Q: The target is a bacterial protein annotated as containing a type I restriction enzyme HindI endonuclease subunit-like C-terminal domain.

Target sequence: MRLSKIAREFVEAVCKNITIDWTMRENVRAQLRVIVKRILRKYGYPPDKQEKATQTVLEQAEALSAEWAVA

Starting antibody Fv, each chain numbered sequentially: VH: EVQLLESGGGLVQPGGSLRLSCAASGFTFRKTSMNWVRQAPGKGLEWVSSINWYRGETYYADSLKGRFTISRDNSKNTLYLQMNSLRAEDTAVYYCARLGIDPSQIWGQGTLVTVSS VL: QSVLTQPPSASGTPGQRVTISCTGTSSDVDELEFISWYQQLPGTAPKLLIYGSSNRPSGVPNRFSGSKSGTSASLAISGLRSEDFADYYCGTVDLDENRYVFGGGTRLEIK

Backbone model:
């Protein structure tokens, strides 16, 4: 399972449910981490690796969000 | 100043149709997922529908049974709700809202729809 | 599907503290991380008081606080004032169903 695929699904899930101005991501850091962890659990990602994977996904999602935004 | 302003409410007969509009200003509308929430007289808030900003995907409360259509025009900063086959239970104040998990949530003042013979 | 249950009413004395509960019917504790609280004064639109279960937006007085425990979220209002007697709603996002859900509302009355 590639974390980049999970990062794309995270960006899509966020865009489906809420508006994110990425300058506000620190205001909702706990909530964003919950969303990522739900996706990791959906794909059976090992529990003992989920914390580090969550951080990696969030970092990749920040880079991906402009690619998926409608211009 | 951030604002949402609903319009298009009024009195309509059962079985009729009505289109609500919501004019948005003071924020980047095209990057904002938008919602309709209604409140029947003396009752609680009921989420009606949403449309996301990413791919324009739409979501509806089960109680609508395909009678309502949410849409948006990003060039006009306007959200719409097309309501068909109206019933007495659709009588409510309809709010346009930016909802979410963050502090940027905004509500309009609402527009009243009355469905009565 | 997510359902949020609130008591239909609560009462308090000016200057005192009151809590209003919001209980999910699901055992999914993640749902509680997304609880928002809204105040609705008569004849007005809802106003956001709390987001992310416990965060207070700029401009909301610190006498309003949110918390969660177990399967419930709570709104606490300390130092009750006459302007606080209003209707209060909790709401959340159901990430699996892509829906917003509101509690039935709690009318806070002067005791």
């Amino acid at each position: 399972m590639r974390l980049s695929k999970i990062a794309r699904e995270f960006v899509e899930a966020v865009c489906k449910n809420i508006t994110i101005d990425w300058t506000m991501r620190e205001n909702v850091r706990a909530q964003l981490r919950v969303i990522v962890k739900r996706i990791l659990r959906k794909y059976g990602y090992p529990p003992d690796k989920q914390e580090k994977a969550t951080q990696t996904v969030l970092e990749q999602a920040e880079a991906l969000s402009a690619e998926w935004a409608v211009a | 100043e951030v604002q949402l302003l609903e319009s298009g409410g009024g009195l309509v007969q059962p079985g009729g149709s009505l289109r609500l509009s919501c004019a948005a200003s003071g924020f980047t509308f095209r990057k904002t997922s938008m919602n309709w929430v209604r409140q029947a007289p003396g009752k609680g808030l009921e989420w009606v529908s949403s449309i996301n900003w990413y791919r324009g995907e739409t979501y509806y409360a089960d109680s609508l049974k395909g009678r309502f259509t949410i849409s948006r025009d990003n060039s006009k900063n306007t959200l719409y709700l097309q309501m068909n086959s109206l019933r007495a239970e659709d009588t409510a104040v309809y709010y346009c809202a930016r909802l979410g998990i963050d502090p940027s949530q905004i509500w309009g003042q609402g527009t009243l729809v009355t469905v009565s013979s | 599907q997510s359902v949020l249950t609130q008591p239909p009413s609560a009462s308090g004395t000016p200057g005192q503290r009151v809590t209003i509960s919001c209980t999910g019917t699901s055992s999914d504790v993640d749902e509680l991380e997304f609880i928002s609280w809204y105040q609705q004064l008569p004849g007005t639109a809802p106003k956001l008081l709390i987001y992310g279960s416990s965060n207070r937006p700029s401009g909301v007085p610190n006498r309003f606080s949110g918390s969660k425990s177990g399967t419930s979220a709570s709104l606490a209002i300390s130092g009750l004032r006459s302007e606080d007697f209003a209707d209060y709603y909790c709401g959340t996002v159901d990430l699996d169903e892509n829906r917003y859900v509101f509690g039935g509302g709690t009318r806070l009355e002067i005791k």

A: All structures and binding effects here are computed, not measured.

Q: What does swapping heavy Ser33 to Asn do? The serine hydrogen-bonds to target Thr19 and the Cys15 backbone.

A: Computed binding stays about level. Asn keeps the Thr19 bond and trades target Cys15 for the Ile18 backbone, apparently an even exchange. The starting design remains the template.

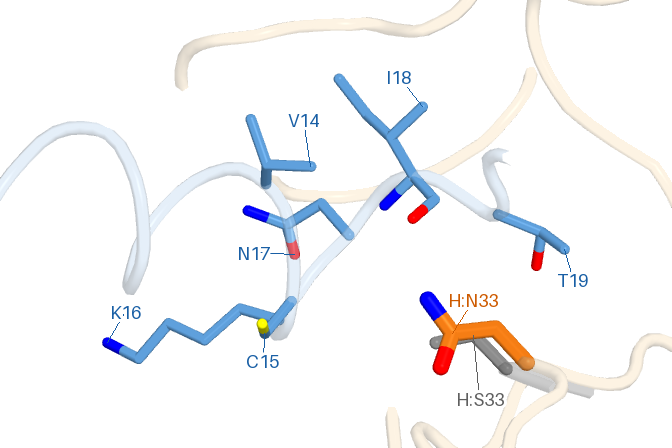
Heavy Ser33 to Asn near target Cys15, Ile18 and Thr19, with the old side chain gray, the new orange and the target blue. Throughout, dashed lines are the polar contacts of just the one model drawn; the text counts only contacts that most of the models share.

Q: What about heavy Arg30 to Ser, heavy Glu57 to Ser and light Glu33 to Gly? The first two graze the target; Glu33 packs on target Val34 and bonds to Gln31 through its backbone.

A: The calculation strongly disfavors this variant and finds no reliable pose. Lost packing on Val34 may contribute.

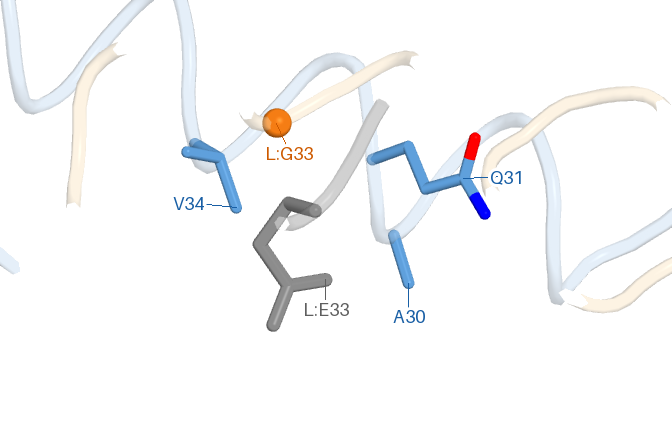
Light Glu33 to Gly near target Gln31 and Val34.

Q: And heavy Tyr54 to His, heavy Arg55 to His and light Asp28 to Trp? Tyr54 packs on target Glu12, Cys15 and Trp68, while Arg55 and Asp28 form salt bridges with target Glu12 and Arg38, respectively.

A: Computed binding goes down sharply, leaving the pose uncertain. Giving up those charge pairs is a plausible cause.

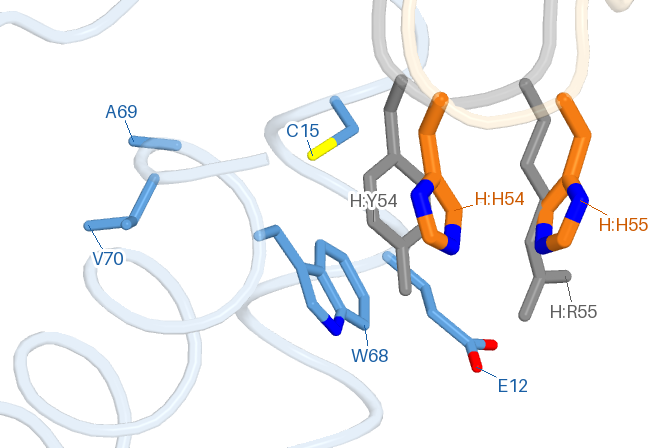
Heavy Tyr54 to His and Arg55 to His near target Glu12, Cys15 and Trp68.

Q: Suppose heavy Tyr54 goes to Arg, with heavy Tyr59 to His and heavy Ser104 to Thr? The latter two only brush target Lys16 and Met24, respectively.

A: This is predicted to destabilize the complex, and no dependable pose emerges. Flexible, charged arginine may be a poor substitute for the ring.

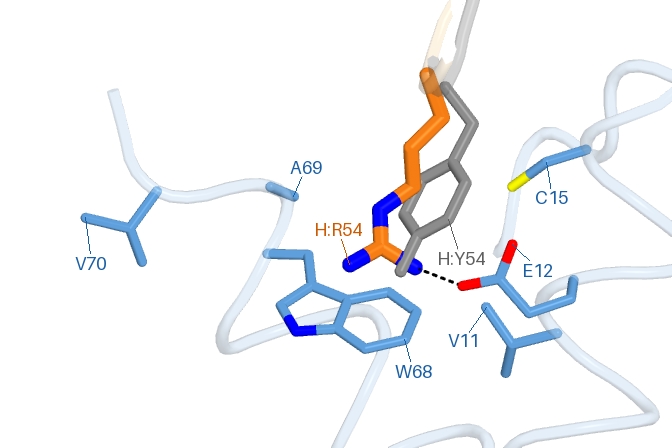
Heavy Tyr54 to Arg near target Glu12, Cys15 and Trp68.

Q: How do light Phe34 to His, Gly52 to Arg and Leu95 to Ala fare? Phe34 lies against target Gln31, Val34 and Ile35, Gly52 skims Gln31, and Leu95 rests on Arg38.

A: They are heavily disfavored by the calculation, with no settled pose. Losing hydrophobic cover on this target helix could be responsible.

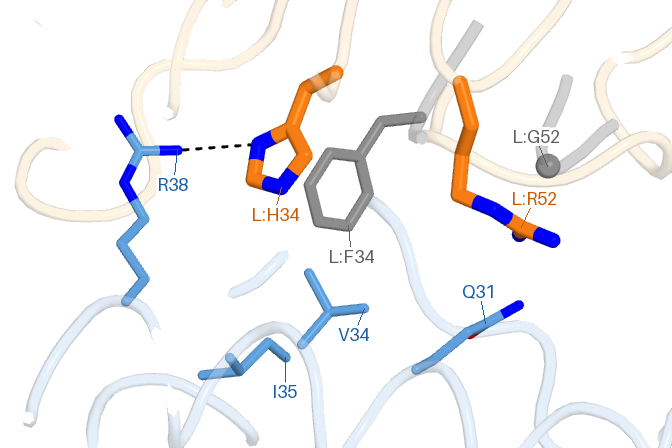
Light Phe34 to His and Gly52 to Arg near target Gln31, Val34 and Ile35.

Q: What about light Val93 to Ile, where valine hardly reaches target Asn17?

A: Computed binding is essentially unchanged. The longer side chain meets target Ile18, seemingly to little effect.

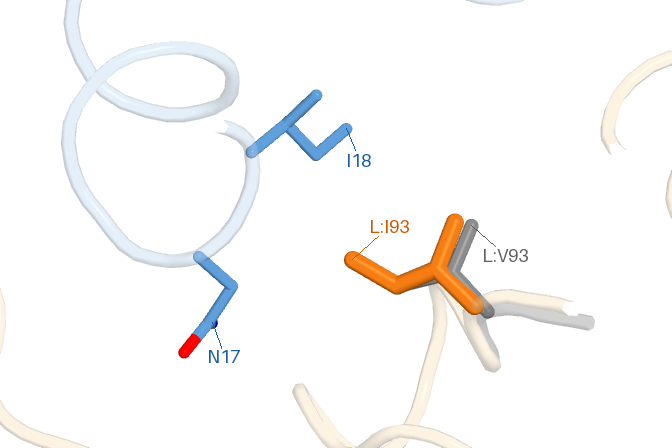
Light Val93 to Ile near target Asn17 and Ile18.

Q: And heavy Tyr54 to Lys, light Gly52 to Ser and light Asn55 to Gly? Besides Tyr54's packing, these offer only glancing contacts around target Gln31.

A: Computed binding goes down steeply, and the pose is unresolved. The missing ring is again a suspect, though the swaps cannot be separated.

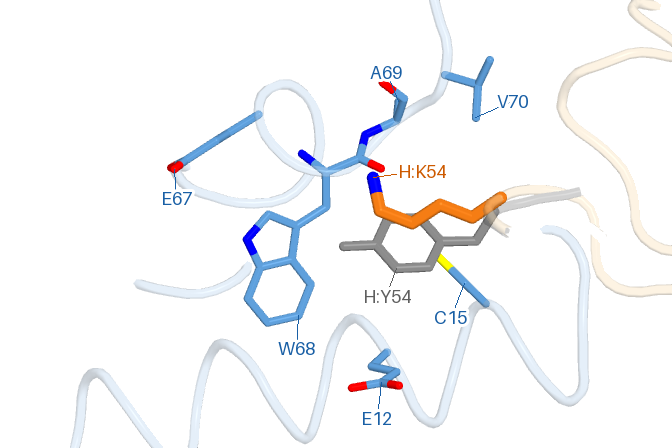
Heavy Tyr54 to Lys, laid onto the template's pose, near target Glu12, Cys15 and Trp68.

Q: Heavy Gly100 scarcely touches target Ile18. What if it becomes Asn?

A: The calculation favors this, making it the template. Asn100 packs on target Thr19, heavy Ile101 gains a backbone-to-backbone hydrogen bond there, and heavy Asp102 reaches target Met24. A better-seated loop probably outweighs the contacts lost by heavy Thr32 and Tyr54.

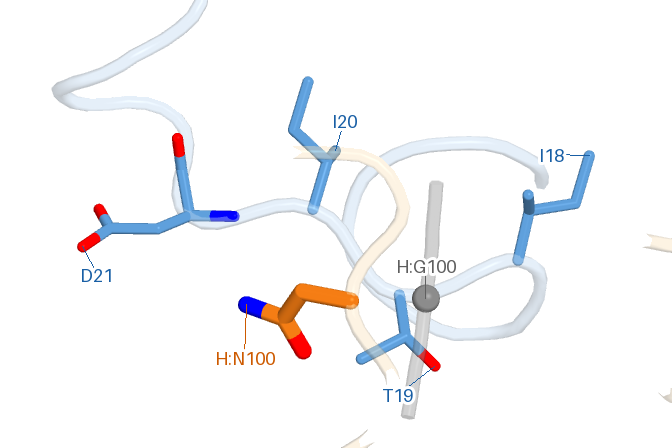
Heavy Gly100 to Asn near target Ile18 and Thr19.

Q: How does heavy Ser33 to Asn do here, where serine only grazes target Lys16 and Thr19?

A: Computed binding holds steady, so the template stays. Asn bonds to target Thr19 and the Cys15 backbone, perhaps merely replacing bonds to water.

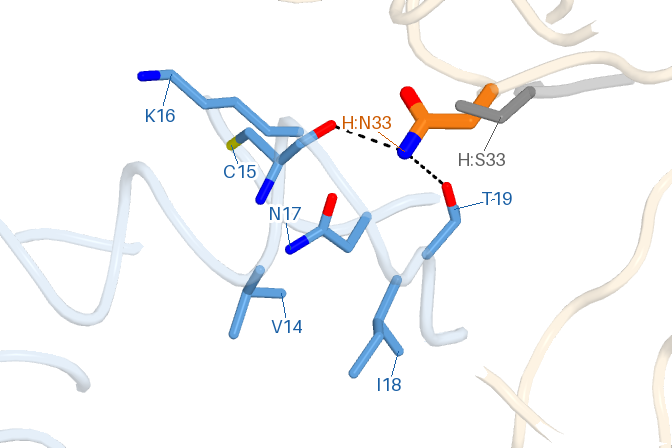
Heavy Ser33 to Asn near target Cys15 and Thr19.

Q: What about heavy Ile101 to Val, light Gly52 to His and light Leu95 to Asp? Ile101 also packs on target Ile18 and Ile20, Gly52's backbone now bonds to target Gln31, and Leu95 rests on target Arg38.

A: They are predicted to destabilize the complex greatly, with no trustworthy pose. Reduced packing or crowding at Gln31 could explain it.

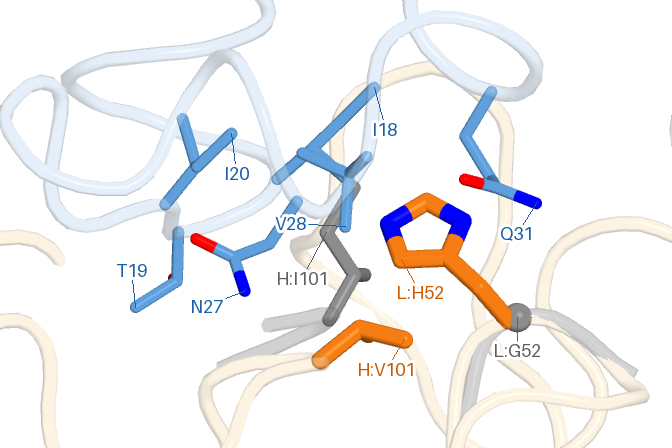
Heavy Ile101 to Val and light Gly52 to His, laid onto the template's pose, near target Ile18, Ile20 and Gln31.

Q: And heavy Asn52 to Thr, light Glu33 to Arg and light Phe34 to Leu? Asn52 contacts target Lys16; the others cover target Gln31 and Val34.

A: Computed binding goes far down, without a clear pose. Arginine may be unwelcome beside this positively charged helix, and leucine may cover less of it.

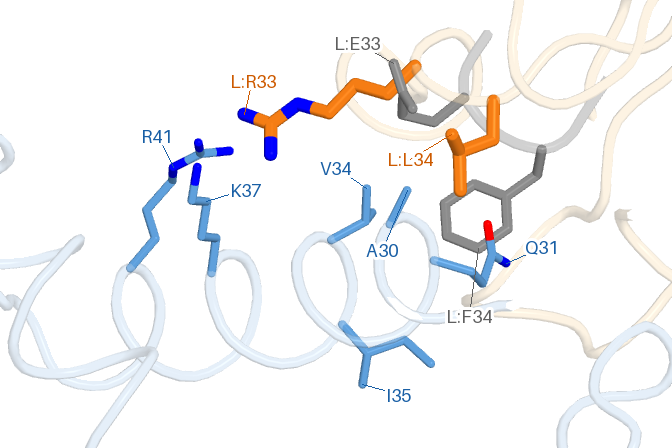
Light Glu33 to Arg and Phe34 to Leu near target Gln31, Val34, Lys37 and Arg41.

Q: What if heavy Ser33 to Asn comes with heavy Trp53 to Arg and light Glu33 to Asp? Ser33 grazes target Thr19, Trp53 bonds to the target's Cys15 backbone, and Glu33 holds target Gln31 and Val34.

A: Computed binding goes up, and this becomes the template. The pose shifts: Asn33 bonds to the backbone of target Asn17 and Ile18, Arg53 brushes target Trp68, and Asp33 keeps the glutamate's contacts. Heavy Ser50 gains packing on target Ile18. The new seating may help, but no single swap earns the credit.

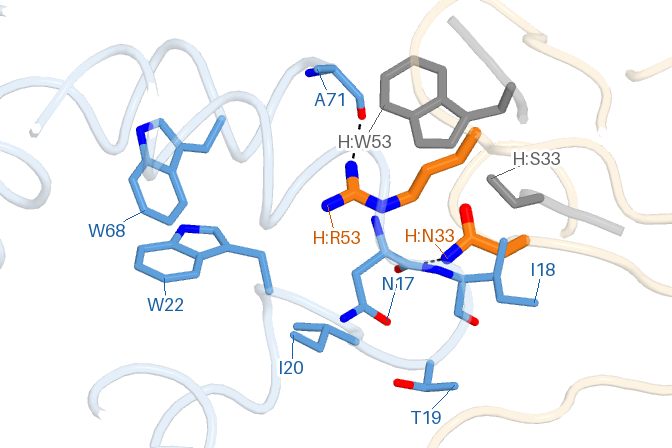
Heavy Ser33 to Asn and Trp53 to Arg near target Asn17, Ile18 and Trp68.

Q: How about heavy Thr32 to Ser, heavy Tyr54 to His and light Val93 to Ile? Thr32 has no stable contact, Tyr54 bonds to target Glu12 and packs on Cys15 and Lys16, and Val93 meets target Asn17 and Thr19.

A: The calculation strongly disfavors them. The pose moves, Ile93 turns to target Ile18, and His54 retains only target Lys16, a likely source of the loss.

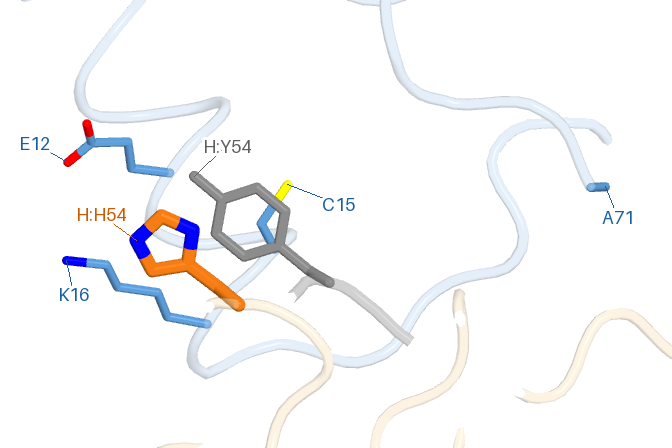
Heavy Tyr54 to His near target Glu12, Cys15 and Lys16.

Q: And heavy Asn33 to Gly, heavy Ile101 to Leu and light Val93 to Ile? Asn33 holds target Asn17 and Ile18, Ile101 packs on target Thr19, Val28 and Gln31, and Val93 on target Asn17 and Thr19.

A: These are predicted to stabilize the complex and form the new template. Leu101 and Ile93 keep the same partners, while Gly33 gives up its hydrogen bonds. The contacts do not explain the gain.

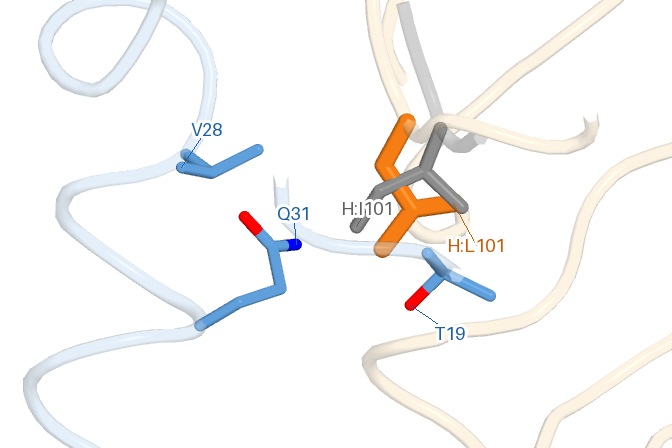
Heavy Ile101 to Leu near target Thr19, Val28 and Gln31.

Q: What does heavy Tyr54 to His do alone? The tyrosine now packs on target Cys15 and Lys16.

A: Computed binding goes down markedly. Histidine keeps only Cys15, suggesting that the larger ring is needed to span this patch.

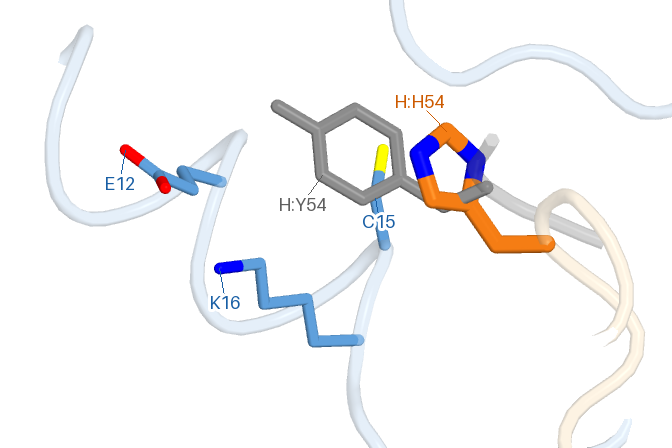
Heavy Tyr54 to His near target Cys15 and Lys16.

Q: Suppose that swap joins heavy Lys31 to Ser and heavy Leu101 to Ile? Lys31 rests on target Val70, and Leu101 on target Thr19, Val28 and Gln31.

A: The variant is strongly disfavored by the calculation. Contacts with target Val70, Lys16 and Val28 disappear, though His54 alone could account for the drop.

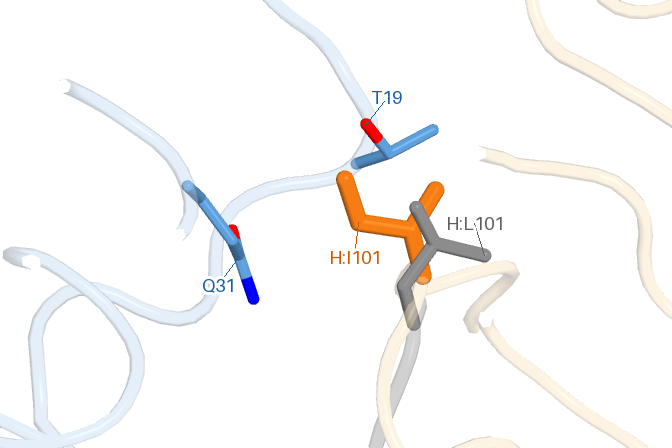
Heavy Leu101 to Ile near target Thr19 and Gln31, with the old binder laid onto the new pose.

Q: What about heavy Gly33 back to Asn? Glycine just skims target Ile18.

A: It is predicted to destabilize the complex considerably. Asn bonds to target Thr19 and the Lys16 backbone, but heavy Ser50 loses its packing on target Ile18, and heavy Leu101 on Thr19. Since earlier templates tolerate Asn, its cost probably depends on the surrounding fit.

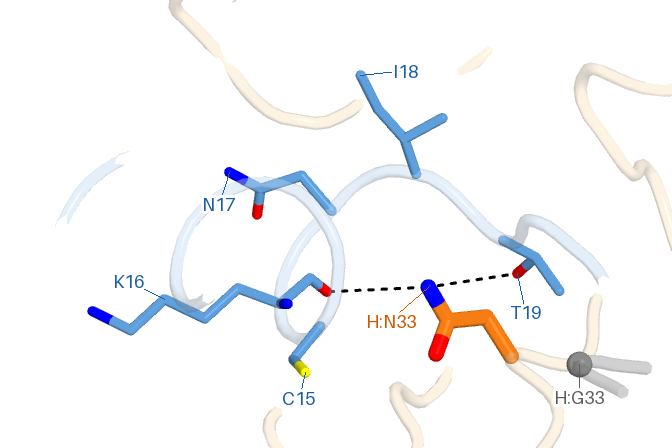
Heavy Gly33 to Asn near target Lys16, Ile18 and Thr19.

Q: And heavy Tyr59 to Asp, where tyrosine only brushes target Lys16?

A: Computed binding goes down sharply. Asp makes no lasting contact, and heavy Leu101 loses target Gln31. These small changes hardly explain the drop; the ring may support neighboring loops.

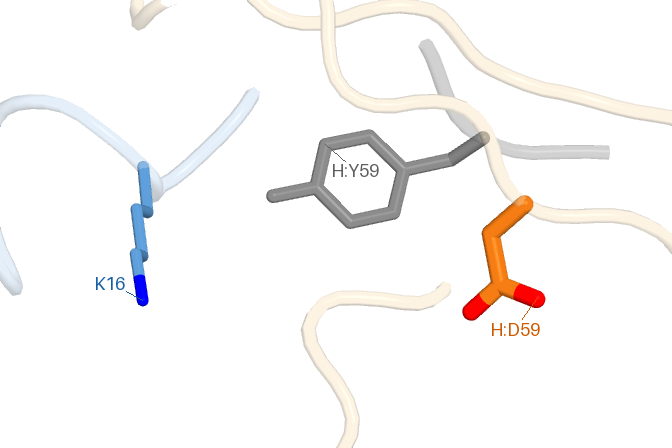
Heavy Tyr59 to Asp near target Lys16.

Q: Which design is best overall?

A: The template carrying heavy Gly33, Arg53, Asn100 and Leu101 with light Asp33 and Ile93. Its computed binding is far above the start's, and its interface is confidently predicted.

Its sequence: VH: EVQLLESGGGLVQPGGSLRLSCAASGFTFRKTGMNWVRQAPGKGLEWVSSINRYRGETYYADSLKGRFTISRDNSKNTLYLQMNSLRAEDTAVYYCARLNLDPSQIWGQGTLVTVSS VL: QSVLTQPPSASGTPGQRVTISCTGTSSDVDELDFISWYQQLPGTAPKLLIYGSSNRPSGVPNRFSGSKSGTSASLAISGLRSEDFADYYCGTIDLDENRYVFGGGTRLEIK

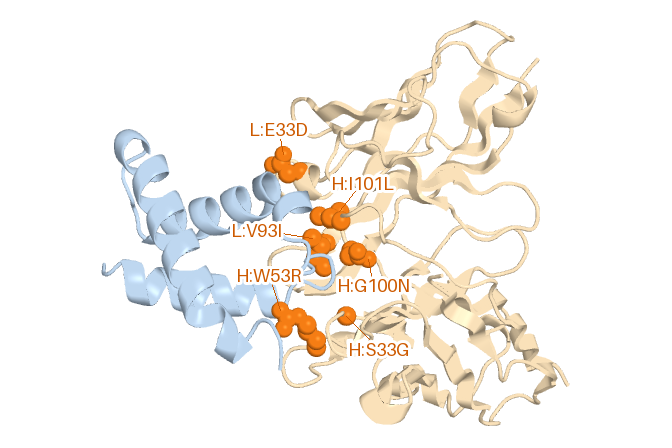
The whole final complex, target pale blue and binder pale orange, with side chains that differ from the start as orange spheres.

Q: What does this target want from a binder?

A: The predictions favor a large aromatic at heavy 54 against target Cys15 and Lys16. They favor Asn at heavy 100, beside an aliphatic residue at 101 that pairs with target Thr19's backbone and covers Val28 and Gln31. Heavy Arg53 bonds to the target backbone at Trp68 and Ala69.

On the light chain, Asp28, Asp30 and Asp96 pair with target Arg38, Asp30 also reaches Arg41, and Phe34 and Leu95 supply hydrophobic packing along that helix. No single swap tests these, but every variant replacing light Asp28, Phe34 or Leu95 is disfavored.

The predictions argue against His at heavy 54, Asp at heavy 59 and, in the final setting, Asn in place of heavy Gly33, where extra hydrogen bonds appear not to repay disturbed packing.